The target is a DUF3293 domain-containing protein from Pontibacter lucknowensis: MQTDYSFTNDSQAITIRLDQNNPDLLAYLQQESITSWAYITAWNPLSFPQTEEYNHSQQQILREQLKDYKVFEGEGKGRDGKWPAEASYFIAGISRDKACEIGLDFGQTAILVSSESLEPELVILHPPSVENNNF

The starting binder is an antibody Fv: VH: QVQLVQSGAEVKKPGESLKISCKGSGYNFEFYQIGWVRQKPGKGLEWVGIIQPFVGFTRYSPSFQGLVTFSADKSSSTAYLQWSSLQASDTAIYYCARPRGKGGIGGYAVWGQGTTVTVSS VL: QSVLTQPPSASGTPGQRVTISCSGGSSNIGVYNVNWYQQLPATAPKLLIYNNNFRPSGVSDRFSGSKSGTSASLAISGLQSVDEADYFCAADDFTIRAYLFGGGTKLTVL

Here is the predicted structure of the unmutated complex.
Amino acid sequence: MQTDYSFTNDSQAITIRLDQNNPDLLAYLQQESITSWAYITAWNPLSFPQTEEYNHSQQQILREQLKDYKVFEGEGKGRDGKWPAEASYFIAGISRDKACEIGLDFGQTAILVSSESLEPELVILHPPSVENNNF
Amino acid sequence: QVQLVQSGAEVKKPGESLKISCKGSGYNFEFYQIGWVRQKPGKGLEWVGIIQPFVGFTRYSPSFQGLVTFSADKSSSTAYLQWSSLQASDTAIYYCARPRGKGGIGGYAVWGQGTTVTVSS
Amino acid sequence: QSVLTQPPSASGTPGQRVTISCSGGSSNIGVYNVNWYQQLPATAPKLLIYNNNFRPSGVSDRFSGSKSGTSASLAISGLQSVDEADYFCAADDFTIRAYLFGGGTKLTVL
Repeated sequence: MQTDYSFTNDSQAITIRLDQNNPDLLAYLQQESITSWAYITAWNPLSFPQTEEYNHSQQQILREQLKDYKVFEGEGKGRDGKWPAEASYFIAGISRDKACEIGLDFGQTAILVSSESLEPELVILHPPSVENNNF
Repeated sequence: QVQLVQSGAEVKKPGESLKISCKGSGYNFEFYQIGWVRQKPGKGLEWVGIIQPFVGFTRYSPSFQGLVTFSADKSSSTAYLQWSSLQASDTAIYYCARPRGKGGIGGYAVWGQGTTVTVSS
Repeated sequence: QSVLTQPPSASGTPGQRVTISCSGGSSNIGVYNVNWYQQLPATAPKLLIYNNNFRPSGVSDRFSGSKSGTSASLAISGLQSVDEADYFCAADDFTIRAYLFGGGTKLTVL
């Protein structure tokens, strides 16, 4: 399953994909002089479904932890359209180490971080006990 | 450094109300769940439920739904477990515990010392 | 029926290896990670193993955990008298939306 990682900045929606180049993302990053970024959700820790009420509460906690960053709202969604989107954040200027620390703390199976080329890199933080390839 | 400190032992009669406390320190209290765990004399551990203080989210074990109420005071970093009408069968030690991660994962890494509640006529 | 089943007791002599089993189902251990707790007499429980096989800081490497299918196992190598305690497995269950503890295993060191 392939995932679209989208966010809306002040002027456009941007979709990030692991299996291709991301020219709209890179243009945005260059325009804004962003040299590091991450894409993180607090939904469904360890990739196990939770209620929307639970996921919303955890997402609010994550947002508070990100209060000092420039953050845009987004959603991660499978391209097959069969599963509900997961509310997510695009975070400008966050370091890889800090992003991984946050993802670990919120029990996220994987997060996206910027590579040295600023293209997305998938980082596995909590390998699932059952194979789950939603990322 | 991270600690959960619970209120002292209680001796009560059936029908009385009770509110016991769990004060967290050494971490940002409002961003972690607090779990409540019961242990009757000579028995195993029973999960009572959780509260998430930041938004006030609660989830109760089906066995405890309607029997207890959780609350939290973010300004004092204190979680509470309360009964409106105690029964003799509520006699137990009650622990509060905090999960390892903010996502509620990694098991309960920090435990209070327990509050002994004795309900007898 | 969502239940985590442990043997009620286990025993060994100093230096032996002992295992404690935990049997669950598809709505709990089958999909969620297993945690293990140690409870020494008259004390609060202590997290011993989390997420199937990780040890918190300060827990001896004599303790190890594993999970396969709907079952989990705690192993204690080089058994010591200080290991005499109750041991509980635990996991979330999505059917009843609760955190389950196993019934506990009383470990005796002879």

Residues are numbered sequentially along each chain, not by an antibody scheme. All structures and effects on binding are computed estimates, and none has been tested experimentally.

The site combines helices and loops. One helical face of the target presents Y54, S57, Q58, Q60, I61, E64 and Q65. Heavy-chain F31, Q52, F54, V55 and F57 lie along it, and heavy-chain Q33 hydrogen-bonds to target Y54. In CDR-H3, heavy-chain K102 and G103 form backbone hydrogen bonds with target D105, the lysine adding a salt bridge, while heavy-chain I105 rests on the target's loop residues L46 and G107. Light-chain V31 and Y32 meet target F48. This design is our first running best, and each step mutates whichever design holds that place.

Step 1. Is binding to the target worse or better with light-chain V31Y?

Result: Neither; predicted binding is about the same. This CDR-L1 position lies against target F48 as either valine or tyrosine. The larger ring finds no additional partner, and we keep valine.

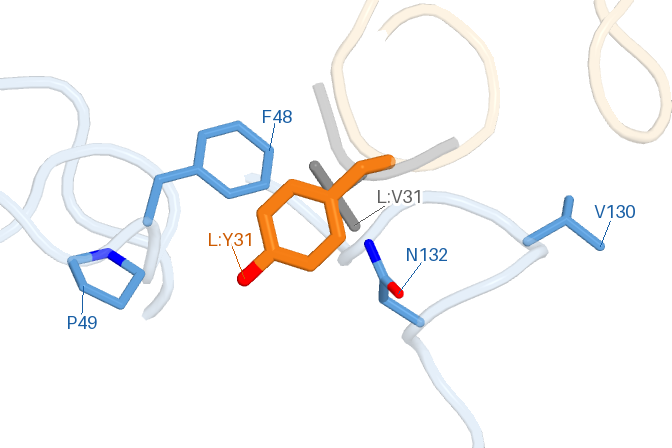
Light-chain V31Y near target F48 and P49, with the old side chain gray, the new one orange and target residues blue. Only one of the repeated predictions is pictured each time, with dashes for its possible hydrogen bonds; only those that persist from model to model count as bonds in the text.

Step 2. If we make heavy-chain I105A, do we lose affinity?

Result: Yes, predicted affinity falls. Isoleucine covers target L46 and G107, whereas the alanine variant cannot be placed reliably on the target. A lone methyl group is probably too small to replace that nonpolar contact. Isoleucine stays.

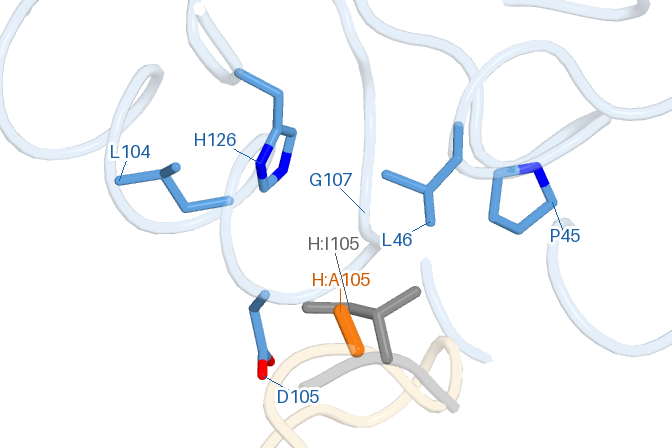
Heavy-chain I105A with target P45, L46 and G107.

Step 3. Is binding impaired by light-chain N33F?

Result: Not at all; it is predicted to be enhanced. The CDR-L1 asparagine only grazes target L46 and S129, while phenylalanine settles against L46. A hydrophobic ring plausibly suits that leucine better than a polar amide does. Although heavy-chain K102 loses its hydrogen bond to target Q65, this becomes the running best.

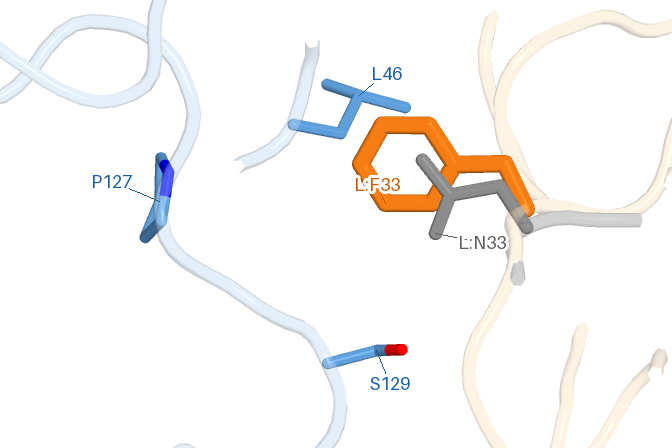
Light-chain N33F beside target L46, P127 and S129.

Step 4. Does heavy-chain F31Y make binding worse or better?

Result: Worse, by prediction. Both rings lie against target I61 and E64 from CDR-H1. The tyrosine adds a hydrogen bond to E64, and heavy-chain K102 regains its bond to target Q65, so the contacts do not explain the loss. We keep phenylalanine.

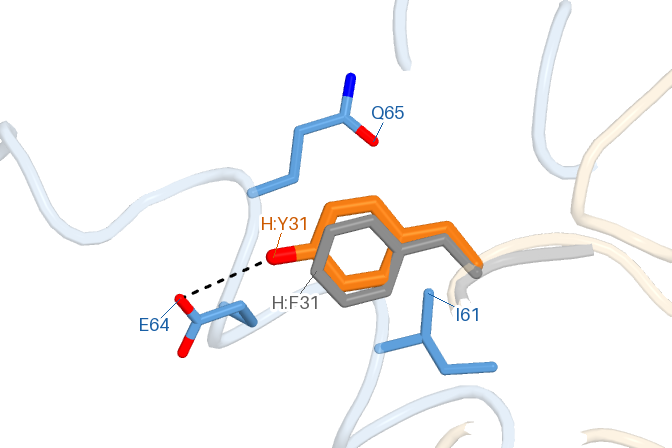
Heavy-chain F31Y with target I61, E64 and Q65.

Step 5. If we introduce heavy-chain I105F, do we lose affinity?

Result: Yes, computed affinity falls sharply. Isoleucine's contact with target L46 and G107 gives way to a complex with no dependable arrangement. The rigid ring may be hard to accommodate among this design's other residues, though that is only an inference. The mutation is dropped.

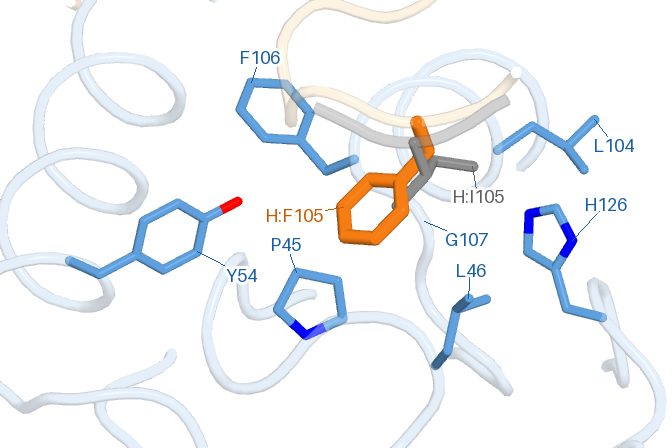
Heavy-chain I105F among target P45, L46, F106 and G107.

Step 6. Is binding impaired by heavy-chain Q52H + heavy-chain G103R + light-chain F33L?

Result: Yes, it is predicted to be severely impaired. Beforehand, the glutamine touches target I61, the glycine backbone bonds to target Y54 and D105, and the phenylalanine covers target L46. Afterward, the binder's placement is uncertain. Arginine could crowd a spot where glycine approaches closely, but we cannot single out one mutation. None is kept.

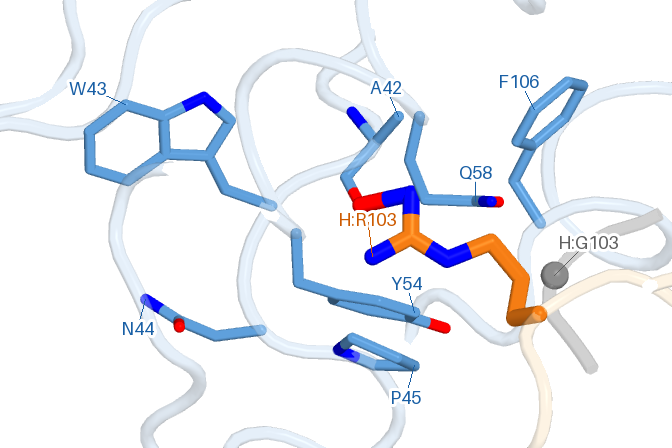
Heavy-chain G103R with target P45, Y54, Q58 and F106.

Step 7. Is binding worse or better with heavy-chain K102P?

Result: Far worse, as modeled. Lysine forms a salt bridge with target D105, bonds through its backbone to target Q58 and D105, and leans on target Q65 and F106. Proline has neither a charge nor a backbone NH, which may be why no convincing bound arrangement emerges here. Lysine stays.

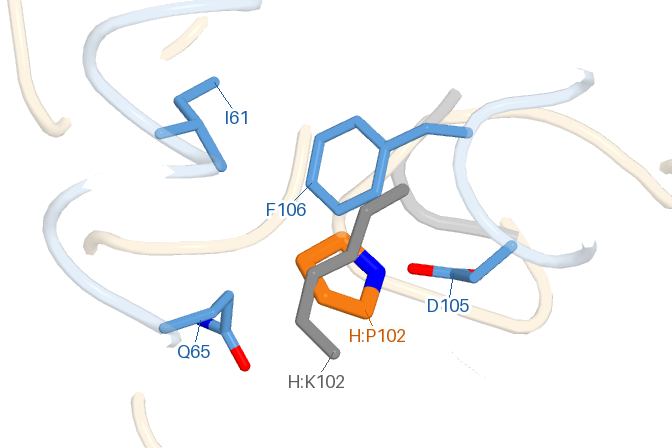
Heavy-chain K102P near target I61, Q65, D105 and F106.

Step 8. If we make heavy-chain Q33H + F57Y + I105F, do we lose affinity?

Result: No, we are predicted to gain it, and the binder shifts on the target. Heavy-chain H33 preserves the hydrogen bond to target Y54, and heavy-chain Y57 stays against that tyrosine while leaving target E53. Heavy-chain F105 extends the old contact with target L46 and G107 to P45, D105 and F106, adding a backbone hydrogen bond to D105.

Elsewhere, heavy-chain Q52 gains hydrogen bonds to target S57 and Q58, while heavy-chain K102 loses backbone bonds to target Q58 and D105. Since I105F alone is strongly disfavored in step 5, one or both companions probably let the ring fit. All three enter the running best.

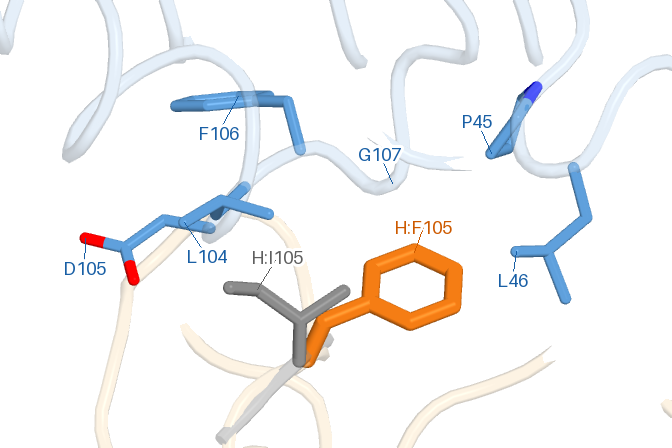
Heavy-chain I105F with target P45, L46 and D105, the old binder overlaid on the new pose.

Step 9. Is binding impaired by heavy-chain Y57F + heavy-chain F105N + light-chain R97P?

Result: Yes, modeled binding is impaired, and the binder moves again. Heavy-chain F57 touches target E53 as well as Y54. Heavy-chain N105 hydrogen-bonds to the backbone of target L104 but covers only L46 and G107 of the ring's patch. In CDR-L3, proline nearly abandons arginine's contact with target F48.

Heavy-chain R100 also loses a salt bridge to target D105, although heavy-chain K102 recovers its backbone bonds. Reduced packing is a plausible cause, but the mutations' effects are not separated. We discard the set.

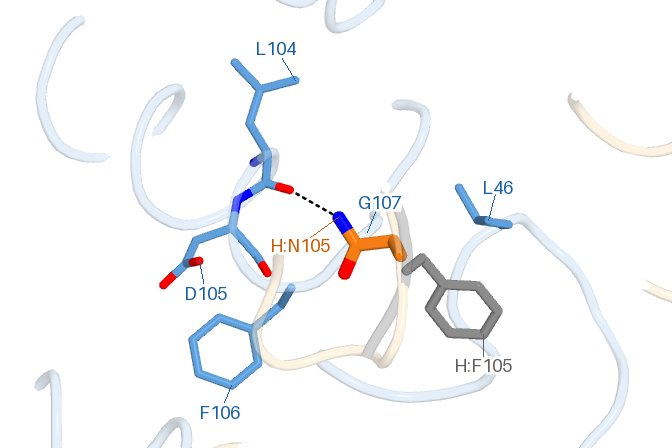
Heavy-chain F105N with target L46, L104 and G107, the old binder overlaid on the new pose.

Step 10. On the present running best, is binding worse or better with heavy-chain K102P?

Result: Better, by prediction. By now the lysine has no salt bridge; it rests on target I61 with its charge close to target K67, also positive. Proline fits against target I61 and Q65. As the binder shifts, heavy-chain G103 gains a backbone hydrogen bond to target D105, and heavy-chain R100 loses its salt bridge there.

The likely difference from step 7 is that lysine now has little to give up, and replacing it removes a repulsion. Proline is carried forward.

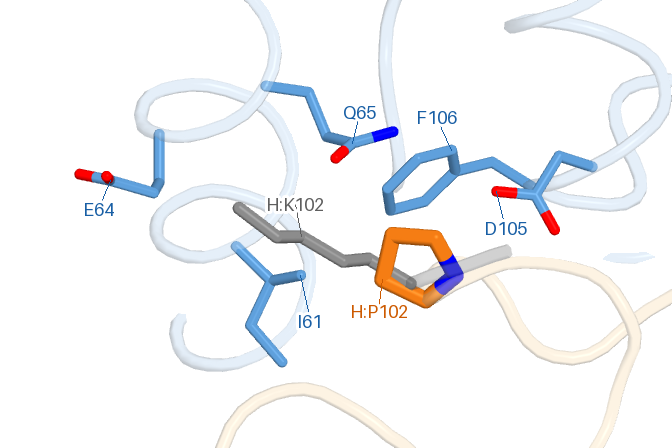
Heavy-chain K102P beside target I61, E64 and Q65.

Step 11. If we make light-chain V31I, do we lose affinity?

Result: No, predicted affinity is roughly kept. Valine now only brushes target H126, and isoleucine does the same. An extra carbon at the rim seems to matter little, so valine remains.

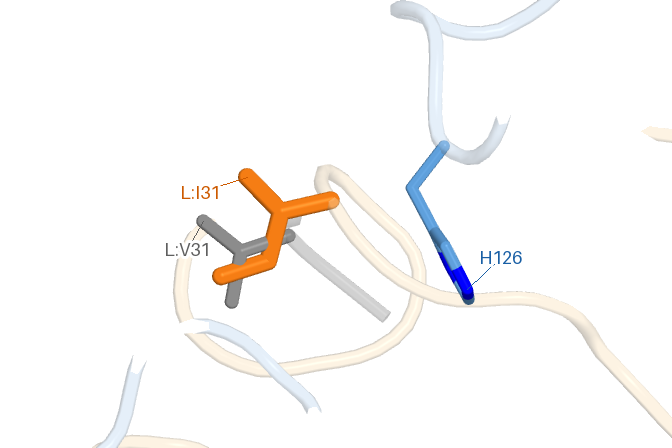
Light-chain V31I next to target H126.

Step 12. Is binding impaired by heavy-chain Q52T + Y57F + F105I?

Result: Yes, computed binding is greatly impaired. These mutations replace the glutamine bonded to target S57 and Q58, the tyrosine on target Y54, and the ring spanning target P45, L46 and D105 through G107. The variant has no trustworthy placement, so its new contacts are unknown. The running best stands.

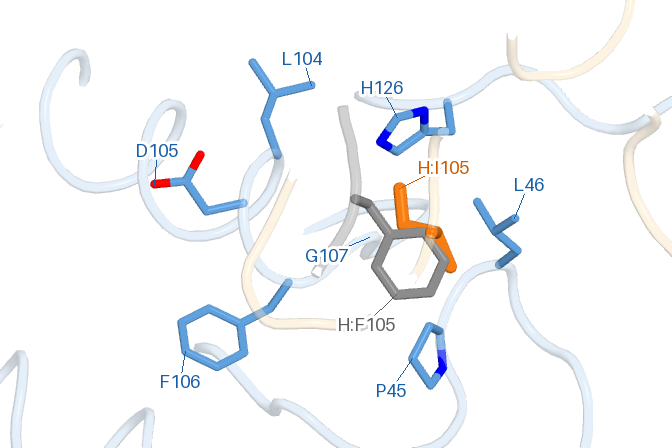
Heavy-chain F105I among target P45, L46, D105 and F106.

Step 13. Is binding worse or better with heavy-chain Q52T alone?

Result: Worse, as modeled. Threonine keeps this CDR-H2 position in touch with target I61 but loses the hydrogen bonds to S57 and Q58, presumably for lack of reach. The binder shifts, heavy-chain H33 trades target Y54 for Q58, and heavy-chain F31 leaves target I61. The decline is smaller than in step 12, suggesting that one or both of the other mutations there also hurt. We keep glutamine.

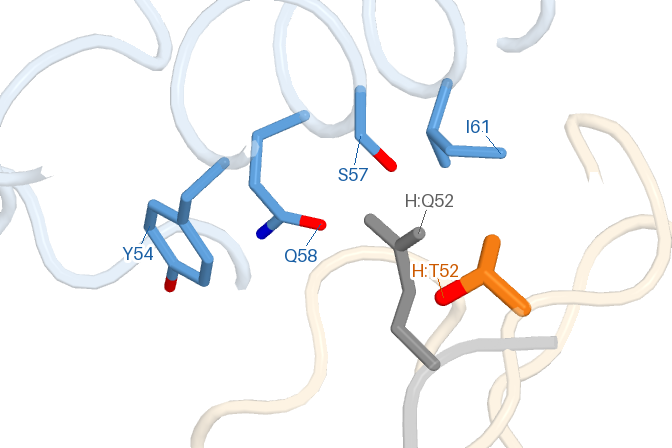
Heavy-chain Q52T with target Y54, S57, Q58 and I61.

Step 14. Do we lose affinity with heavy-chain F54H?

Result: No, affinity is expected to hold about level. Histidine covers target S57, Q60 and I61 as phenylalanine does, and adds a hydrogen bond to S57. Among other changes, heavy-chain Y57 gains a bond to target Q50, while light-chain F94 leaves target F48. Gains and losses may cancel, and phenylalanine stays.

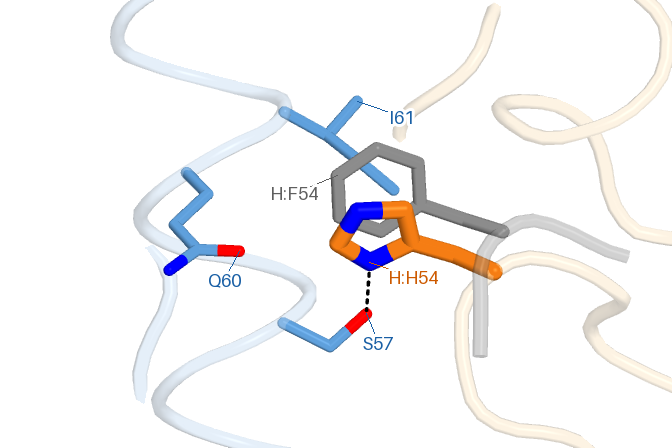
Heavy-chain F54H against target S57, Q60 and I61.

Step 15. Is binding impaired by heavy-chain F31Y on this running best?

Result: No, it is predicted to be preserved. Either ring rests on target I61 and E64, this time with no added hydrogen bond. The contacts do not reveal why the penalty of step 4 disappears. Phenylalanine is retained.

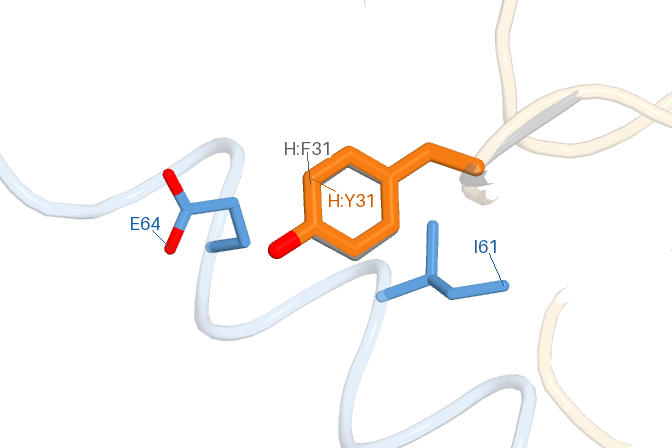
Heavy-chain F31Y beside target I61 and E64.

Step 16. Is binding to the target worse or better with heavy-chain Y57L?

Result: Neither; modeled binding is essentially unchanged. Leucine maintains the contact with target Y54 and also reaches E53, suggesting that this CDR-H2 position can do without a ring. We keep tyrosine.

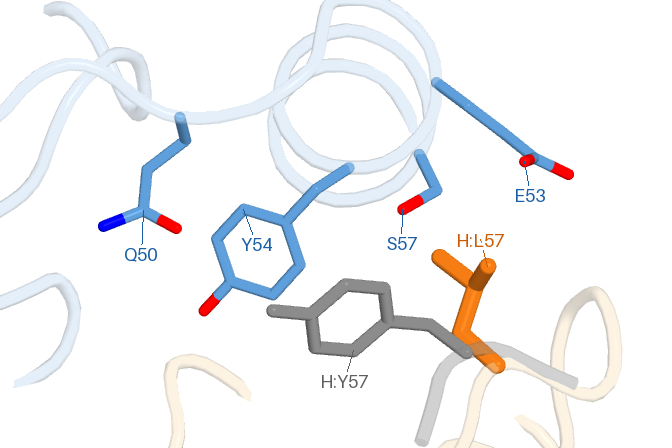
Heavy-chain Y57L with target Q50, E53, Y54 and S57.

The best design overall is the one from step 10, carrying heavy-chain Q33H + F57Y + K102P + I105F and light-chain N33F. It is predicted to bind far better than the start, and its interface is modeled with confidence.

Its sequence is: VH: QVQLVQSGAEVKKPGESLKISCKGSGYNFEFYHIGWVRQKPGKGLEWVGIIQPFVGYTRYSPSFQGLVTFSADKSSSTAYLQWSSLQASDTAIYYCARPRGPGGFGGYAVWGQGTTVTVSS VL: QSVLTQPPSASGTPGQRVTISCSGGSSNIGVYFVNWYQQLPATAPKLLIYNNNFRPSGVSDRFSGSKSGTSASLAISGLQSVDEADYFCAADDFTIRAYLFGGGTKLTVL

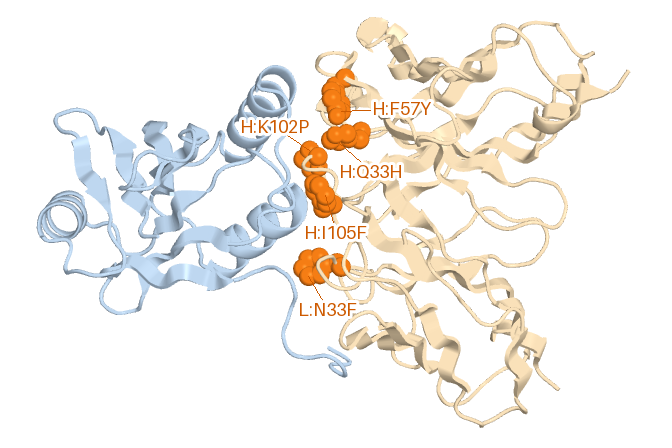
The whole final complex, with the target pale blue, the binder pale orange and side chains that differ from the start as orange spheres.

What does this target want from a binder? The predictions favor broad hydrophobic cover of the patch formed by target P45, L46 and D105 through G107. Heavy-chain F105 supplies it in the company of heavy-chain H33 and Y57, while the backbone of heavy-chain G103, G104 and F105 hydrogen-bonds to target D105. In that arrangement, proline is favored over lysine at heavy-chain 102, against target I61 and Q65. Phenylalanine is also preferred to asparagine at light-chain 33, where it ends up against target L104, H126 and P127. Light-chain F94 and R97 cover target F48.

Along the helix, the predictions favor a polar side chain with glutamine's reach at heavy-chain 52, bonding to target S57 and Q58. Around it, heavy-chain H33 bonds to target Y54, and the rings of heavy-chain F31 and F54 lie on target I61. There is some freedom here, since the best design tolerates tyrosine at heavy-chain 31, histidine at 54 or leucine at 57.

The predictions argue against shrinking heavy-chain 52 or 105 and, less certainly, against adding bulk at heavy-chain G103. They show no reward for enlarging light-chain V31, and an extra hydrogen bond does not guarantee a gain. They also favor judging each mutation in its setting: heavy-chain I105F and K102P each sharply weaken predicted binding in one background, yet both belong to the best design.